The target is an AbrB/MazE/SpoVT family DNA-binding domain-containing protein from Flavonifractor plautii.

Target sequence: MPFVKVRGDGAITIPVELRRKHSVTPGTWYQVSVTSKGKIVLSPKRTVCSLCGAEVLSVDAVTGTCPYCKTILTDMVRSGFDLSSALKHMQHQRKNGSF

Starting minibinder: GSSSYEEAQELMMSFHVSIYKKDPKESISKEEAEKKFDEFVEELKKEEGGKEYVEFVEKNKPLFMKMTKKYLKILKKIAEQQ

Predicted starting complex, target first:
Amino acid sequence: MPFVKVRGDGAITIPVELRRKHSVTPGTWYQVSVTSKGKIVLSPKRTVCSLCGAEVLSVDAVTGTCPYCKTILTDMVRSGFDLSSALKHMQHQRKNGSF
Amino acid sequence: GSSSYEEAQELMMSFHVSIYKKDPKESISKEEAEKKFDEFVEELKKEEGGKEYVEFVEKNKPLFMKMTKKYLKILKKIAEQQ
């Protein structure tokens, strides 16, 4: 069980193992609360993608979309996207058990 | 197993990208969006592997129409970042 020391500015450093295990990355926001028993709790700030509605750690500042939606739409806009290619992609995902 | 949720999202994106790329700078009326939707369904019927999605897409037409304004706004922002 790791210990952390509160610094003079009131900061603590989340140990790297916890950051890696729980996807705590630079730029993510956490809501701080205190339980009735006096425990300080950090909960991920809940953000919602404006397109898919998923709760994510952050959204694109310009579009309000999660990284998944932003990347796919960007690729579709930049490429010679067509319906045939999308259908082939969906069928490939189905055969590979996407996710 | 396949995930119908991801497939629904890709179909939604495909439809709105097709609208945007044809006319990227114009507002689209409800009537024109519905015309483009019917065209999308006809293209879906013609494409290999597309027929299995026709019933789903037609059943969810209200959602596709509801999302049009939001998608076009976002696609315009993405294109402006080029």
């Amino acid at each position: 069980m790791p210990f952390v020391k509160v610094r003079g500015d009131g900061a603590i450093t989340i140990p790297v193992e916890l950051r890696r295990k729980h996807s705590v990355t630079p730029g993510t926001w956490y809501q701080v609360s205190v339980t009735s028993k006096g425990k300080i709790v950090l909960s991920p700030k809940r953000t919602v993608c404006s397109l898919c509605g998923a709760e994510v750690l952050s959204v694109d500042a310009v579009t309000g979309t999660c990284p998944y939606c932003k990347t796919i739409l960007t690729d579709m806009v930049r490429s010679g996207f067509d319906l045939s290619s999308a259908l082939k992609h969906m069928q490939h995902q189905r055969k590979n058990g996407s996710f | 197993g396949s995930s119908s949720y991801e497939e629904a999202q890709e179909l939604m994106m495909s439809f709105h990208v097709s609208i945007y790329k044809k006319d990227p700078k114009e507002s689209i009326s409800k009537e024109e969006a519905e015309k483009k939707f019917d065209e999308f369904v006809e293209e879906l019927k013609k494409e290999e592997g597309g027929k299995e999605y026709v019933e789903f897409v037609e059943k969810n037409k209200p959602l596709f129409m509801k999302m049009t304004k939001k998608y076009l706004k976002i696609l315009k922002k993405i294109a402006e970042q080029q």

Every structure and change in binding described here is a computational prediction, not an experimental observation.

Trial 1 applies S2Y/G49V/I74Y to the starting design, our first baseline. The binder's loop residues S2 and G49 only graze the target, while I74, in helix 3, rests against target L51, T63 and T65. By the score, the variant is far inferior, and it has no reliable binding pose. Tyrosine may be too large for position 74, and valine may restrict a loop that needs glycine's flexibility, but these effects cannot be separated.

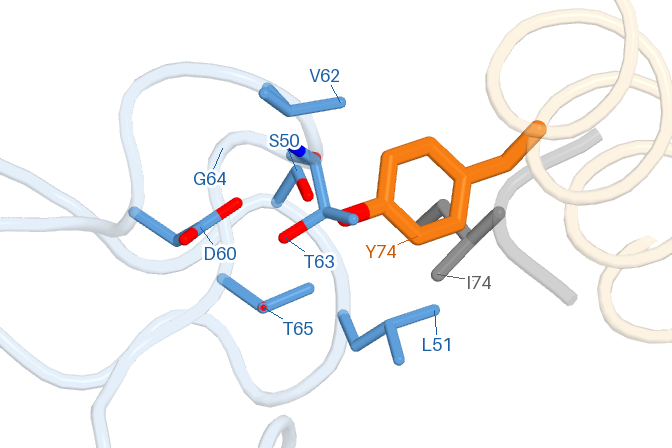
I74Y, laid onto the baseline's pose near target L51, T63 and T65, with the old side chain gray, the new one orange and target residues blue. Only one of the repeated predictions is pictured each time, with dashes for its possible hydrogen bonds; the text goes by what most predictions agree on, which may be fewer bonds.

Trial 2 is K21P/F40L/Y71F. K21, in binder helix 1, hydrogen-bonds to the backbone of target M76 and S79. F40, in helix 2, touches target L83, and Y71, in helix 3, meets target L51 and L73. This combination is also far inferior. With no dependable model of the complex, we cannot say whether the proline, the smaller residue at 40 or the missing hydroxyl at 71 is responsible.

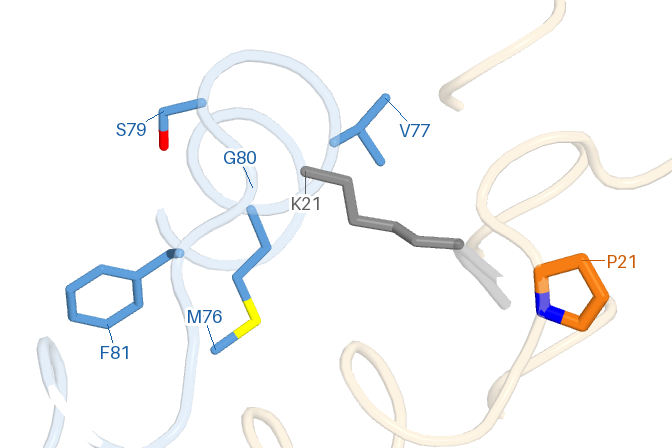
K21P beside target M76, S79 and F81.

Trial 3 makes a single mutation, Q81R, near the end of binder helix 3, where the glutamine hydrogen-bonds to target K70. The score puts it below the baseline. Arginine forms a salt bridge with target D60 and touches V62, but it also brings a positive charge close to target K70. Binder I78 loses its contact with that lysine, and binder Q82 its hydrogen bond to target R78. The repulsion and lost contacts probably outweigh the new salt bridge.

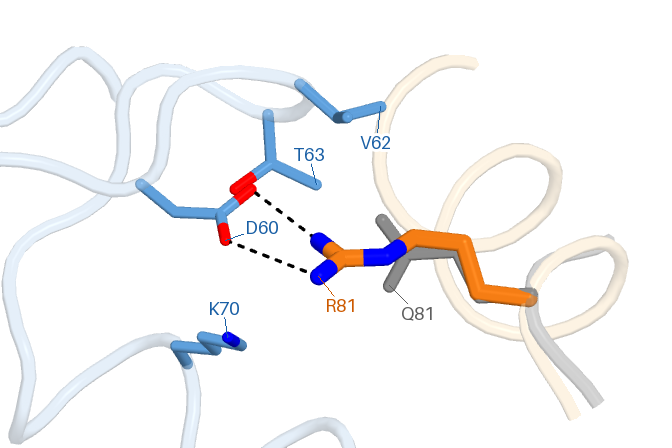
Q81R among target D60, V62 and K70.

In trial 4, Y71A removes the binder's aromatic ring from its place against target L51 and L73. The result is inferior by the score. Alanine scarcely reaches L51 and misses L73, and although binder M13 now touches L51, binder K70 no longer does. The two leucines likely need a larger partner to cover their nonpolar surface.

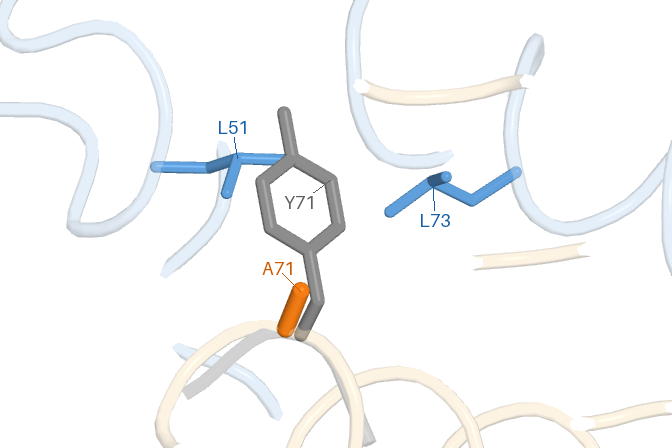
Y71A with target L51 and L73.

Trial 5 tries E10F in binder helix 1. The glutamate hydrogen-bonds to target H89 and lies against M90. This variant is superior by the score and becomes the baseline. Phenylalanine contacts target I72, M76, A86, H89, M90 and F99, and binder E7 picks up F99 as well. The site is largely a hydrophobic pocket, and filling it with a nonpolar side chain appears to be worth more than the glutamate's hydrogen bond.

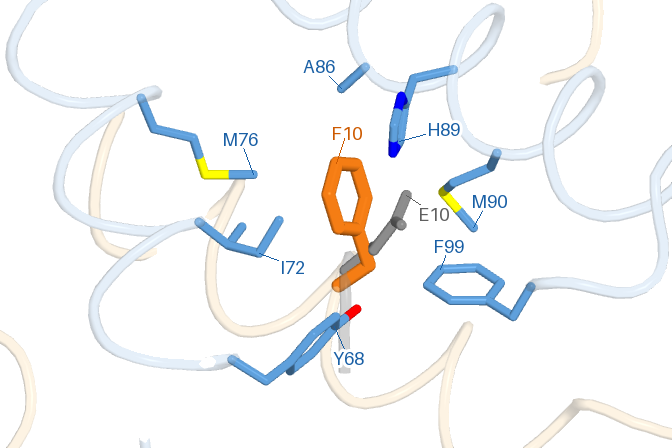
E10F surrounded by target I72, M76, A86, H89, M90 and F99.

Trial 6 puts I78E into the new baseline. This isoleucine, in binder helix 3, sits against target K70, L73 and T74. The mutant proves inferior, even though glutamate forms a salt bridge with K70, hydrogen-bonds to T74 and touches L73 and V77. Nearby packing shifts, with binder Y71 losing target L73 and binder I74 trading target T65 for L73. Shielding a charge from water beside nonpolar residues probably costs more than the polar bonds repay.

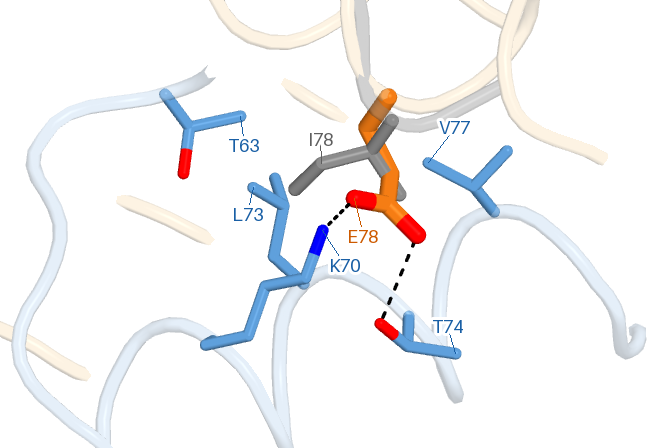
I78E next to target K70, L73, T74 and V77.

Trial 7, F10M, changes the binder residue in the pocket lined by target I72, M76, A86, H89, M90 and F99. The score is essentially unchanged, and F10 stays. Methionine keeps all those partners except F99, which also slips away from binder E6 and E7. The pocket seems to need hydrophobic bulk more than an aromatic ring in particular.

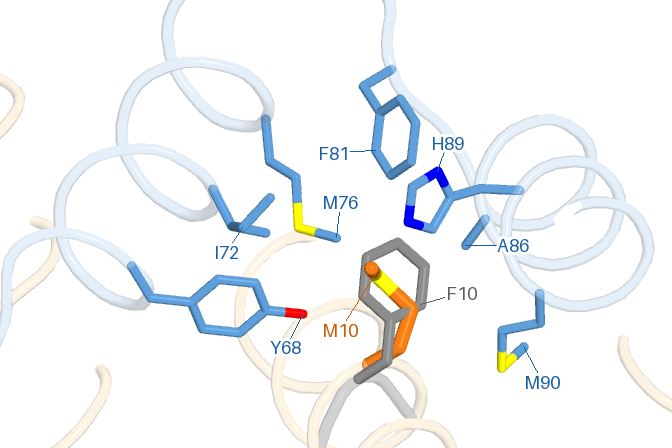
M10 from the F10M mutation, with target I72, M76, A86, H89 and M90.

Trial 8 is K70W, in binder helix 3. The lysine hydrogen-bonds to the backbone of target S50 and leans on L51. By the score, tryptophan is inferior. It gives up the hydrogen bond and only brushes L51, while binder E7 loses target F99. A large, rigid ring apparently finds little to bury itself against here.

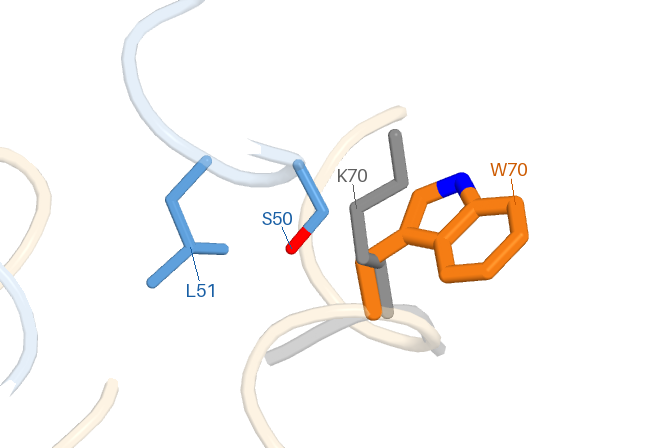
K70W near target S50 and L51.

In trial 9, F40Y adds a hydroxyl to the ring in binder helix 2 that touches target L83. The variant is about level with the baseline and is not kept. Tyrosine preserves the L83 contact, though binder F10 loses target F99. The ring probably does the work, since the hydroxyl finds no partner on the target.

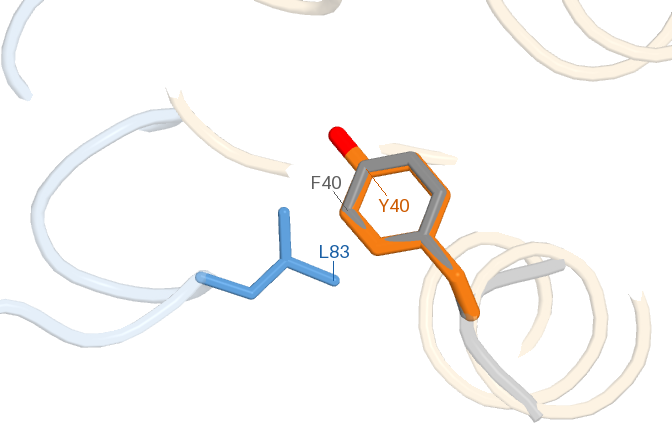
F40Y against target L83.

Trial 10 moves one turn along the same helix with L44F, where the leucine meets target L83 and L87. Again the score hardly moves, so L44 remains. Phenylalanine touches the same pair. Elsewhere, binder Y53 swaps its hydrogen bond to target R94 for a packing contact, and binder E6 and F10 lose target F99. Extra bulk seems tolerated here without reaching anything new.

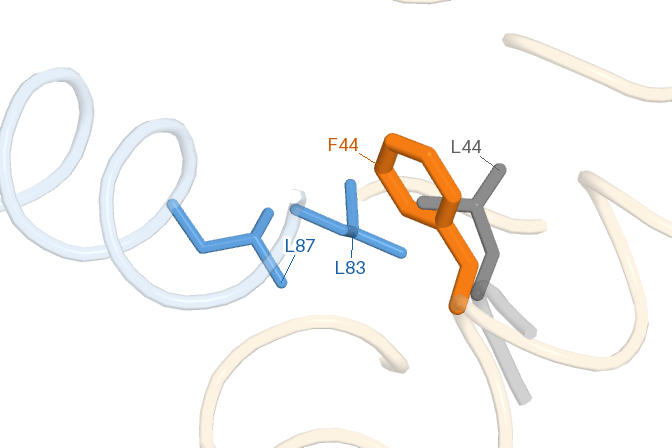
L44F alongside target L83 and L87.

Trial 11 combines E7Q/L11I/I74Q. In binder helix 1, E7 forms a salt bridge with target R94 and touches M90 and F99, while L11 also touches M90. Binder I74 lies on target L51, T63 and T65. The score ranks this variant far inferior, and its placement on the target is uncertain. Removing the charge, reshaping the leucine and making position 74 polar could each contribute. Both variants that replace I74 have fared badly, but neither changes it alone.

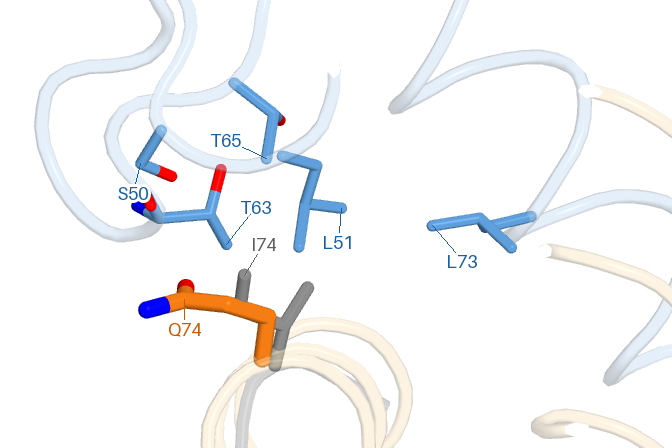
I74Q with target L51, T63, T65 and L73.

Trial 12 is F10I/K21P/E47D. Binder F10 fills the pocket around target I72 and M90, K21 bonds to the backbone of target M76 and S79, and the loop residue E47 touches target L83, S84 and L87. Together the mutations leave the score about even, and none is carried forward.

Isoleucine keeps only I72 and M90, proline makes no lasting contact, and aspartate hydrogen-bonds to S84 while still touching L87. Binder S18, G49 and I78 gain contacts with target F81, Q91 and V77, respectively, which may offset the losses. Since K21P is tolerated here, it is unlikely to explain trial 2 by itself.

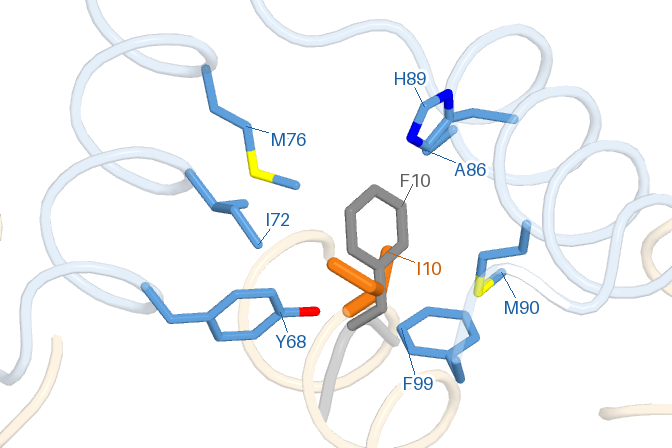
F10I in the pocket formed by target I72, M76, H89 and M90.

Trial 13 makes the lone mutation L75N in binder helix 3, where the leucine contacts target L73. The variant is far inferior by the score and yields no trustworthy pose. That one contact hardly explains so large an effect. Leucine may also help hold the binder's helices together, a job for which polar asparagine, a poor helix former, is ill suited.

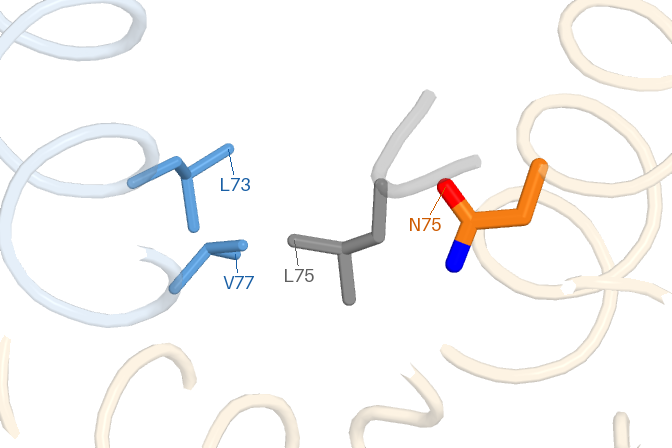
L75N, laid onto the baseline's pose near target L73 and V77.

Trial 14 tests K21I, replacing the binder lysine that hydrogen-bonds to the backbone of target M76 and S79. It comes out superior, so the baseline now carries E10F/K21I. Isoleucine settles against target F81, and binder S18 gains the same partner, while binder Q82 loses touch with target R78. Nonpolar contact around F81 probably suits this spot better than the lysine's hydrogen bonds, which trial 12 already suggested were dispensable.

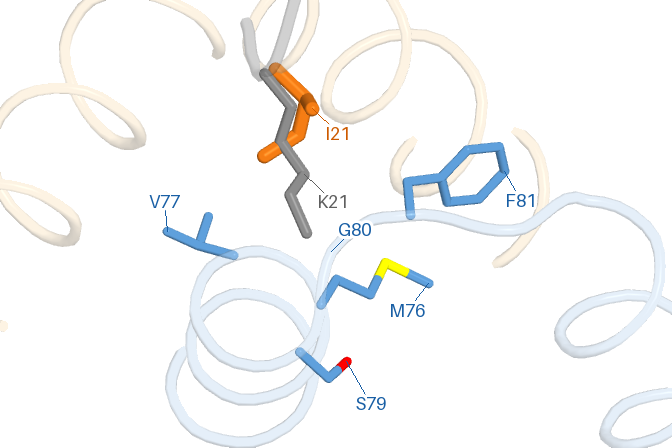
K21I close to target M76, S79 and F81.

Trial 15 is M13A, in binder helix 1. The methionine reaches target Y68, C69, I72, L73 and M76. The score registers little difference, and the baseline keeps M13. Alanine touches only I72 and M76, and binder K77 loses a hydrogen bond to the backbone of target V62. Contacts alone don't explain the tie, though alanine's strong preference for helices may compensate for some lost packing.

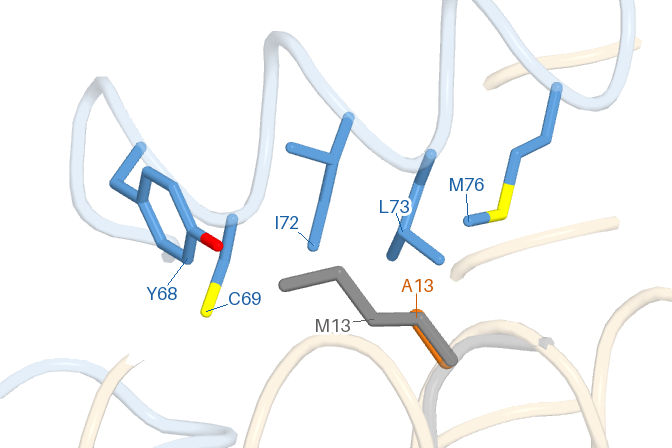
M13A facing target Y68, C69, I72, L73 and M76.

Trial 16 brings together S14D/K70E/I78Y. Binder S14 touches target F81, binder K70 engages target S50 and L51, and binder I78 rests on target K70, L73, T74 and V77. The combination is far inferior, with no convincing bound structure. It puts a negative charge beside an aromatic ring, reverses another charge and enlarges a well-packed residue. Any of these could be costly.

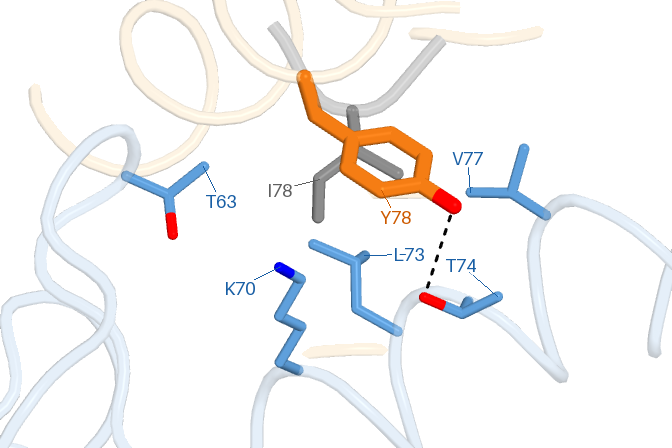
I78Y among target K70, L73, T74 and V77.

Trial 17 is V17I/F40Y/E48I. In the binder, V17 of helix 1 contacts target M76 and F81, F40 contacts target L83, and the loop residue E48 just skims target L87. By the score, this set is inferior. I17 adds target L73 to its partners, Y40 pulls back from L83, and I48 remains at the fringe. F40Y was neutral alone, which points to the other mutations or the combination, but the contacts leave the cause open.

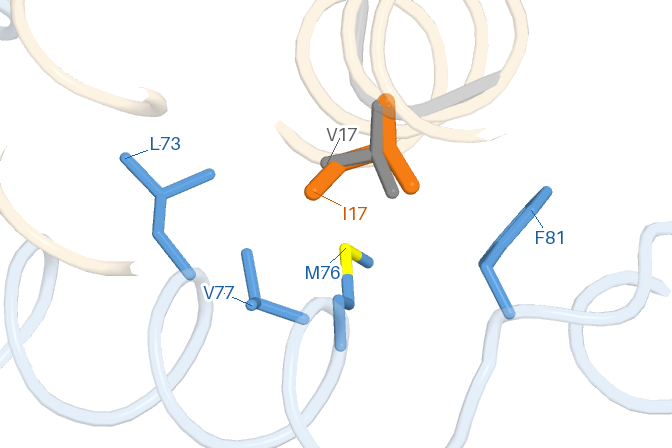
V17I beside target L73, M76 and F81.

Trial 18 tests I78R, at the binder position that meets target K70, L73, T74 and V77. The score finds it far inferior, and no reliable pose emerges. In the baseline's arrangement, arginine would place a long, positive side chain beside both a lysine and a nonpolar patch. Glutamate also lost ground here, so the site seems to disfavor either charge, with repulsion from target K70 perhaps adding to arginine's penalty.

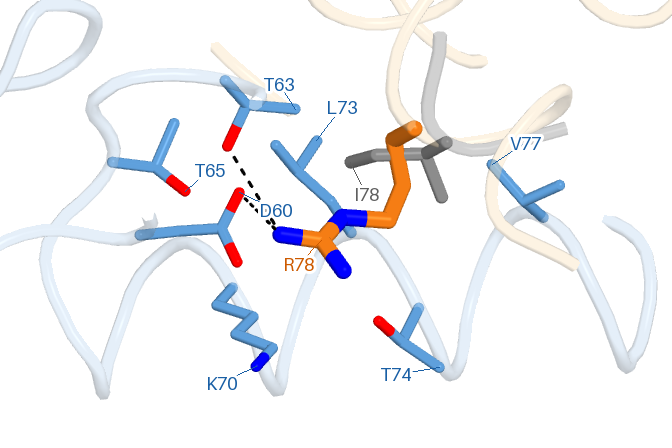
I78R with target K70, L73, T74 and V77.

Trial 19 combines S2P/E6Q/M13A. Binder S2 has no persistent contact, E6 in helix 1 touches target F99, and M13 spans target Y68, C69, I72, L73 and M76. This variant is superior by the score and becomes the baseline.

Q6 keeps F99 and adds packing and a backbone hydrogen bond with target Y68, while A13 retains I72 and M76. P2 only grazes target R94, but binder G1 and S3 now engage that arginine, and S4 reaches target F99. Binder K70 loses target L51. Proline may help order the N-terminus, and alanine may leave room around Y68. M13A was neutral alone, so the gain likely involves the other mutations, though neither is isolated.

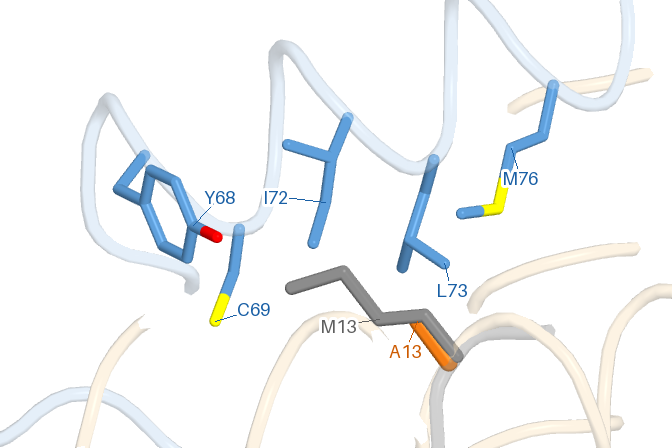
M13A, within the triple mutant, near target Y68, I72 and M76.

That design is the best overall. It carries S2P/E6Q/E10F/M13A/K21I, is far superior to the start by the score, and has a confidently predicted interface.

Final sequence: GPSSYQEAQFLMASFHVSIYIKDPKESISKEEAEKKFDEFVEELKKEEGGKEYVEFVEKNKPLFMKMTKKYLKILKKIAEQQ

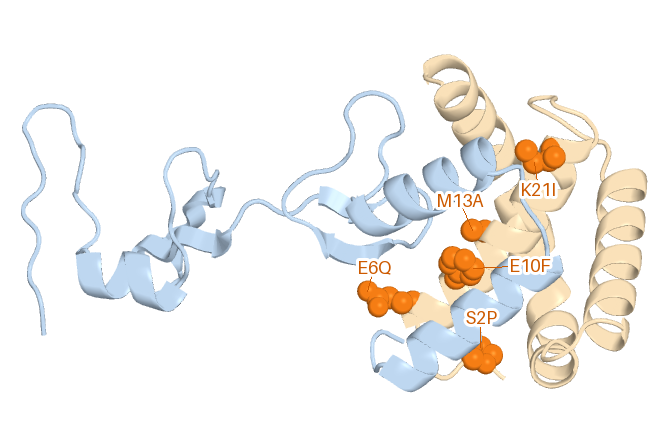
The whole final complex, with the target pale blue, the binder pale orange and the side chains that differ from the start shown as orange spheres.

For this target, the predictions favor a broad hydrophobic interface with polar bonds around its edges. In binder helix 1, position 10 wants a sizable nonpolar side chain for the pocket around target I72, M76 and M90, with methionine doing about as well as phenylalanine. Position 13 can be small. Binder S14, V17 and S18 cover target F81, and isoleucine is favored over lysine at 21, although its own F81 contact does not persist in the final model. In helix 2, binder positions 40 and 44 cover target L83 and L87 and accept the similar hydrophobic residues tried singly, without gain.

Helix 3 is less forgiving. The predictions favor a large side chain at binder position 71, leucine at 75 and isoleucine at 78, all gathered around target L73, with I74 probably worth keeping against target L51. At the edges, the best design retains salt bridges from binder E7 and E52 to target R94, engages that arginine with its N-terminus, and uses neutral Q81 to hydrogen-bond to target K70.

The changes to avoid are a charge at binder position 78, asparagine at 75, alanine at 71, tryptophan at 70 and arginine near the target's K70. In these models, a new salt bridge does not make up for disturbed packing, and extra bulk pays when there is a pocket to receive it.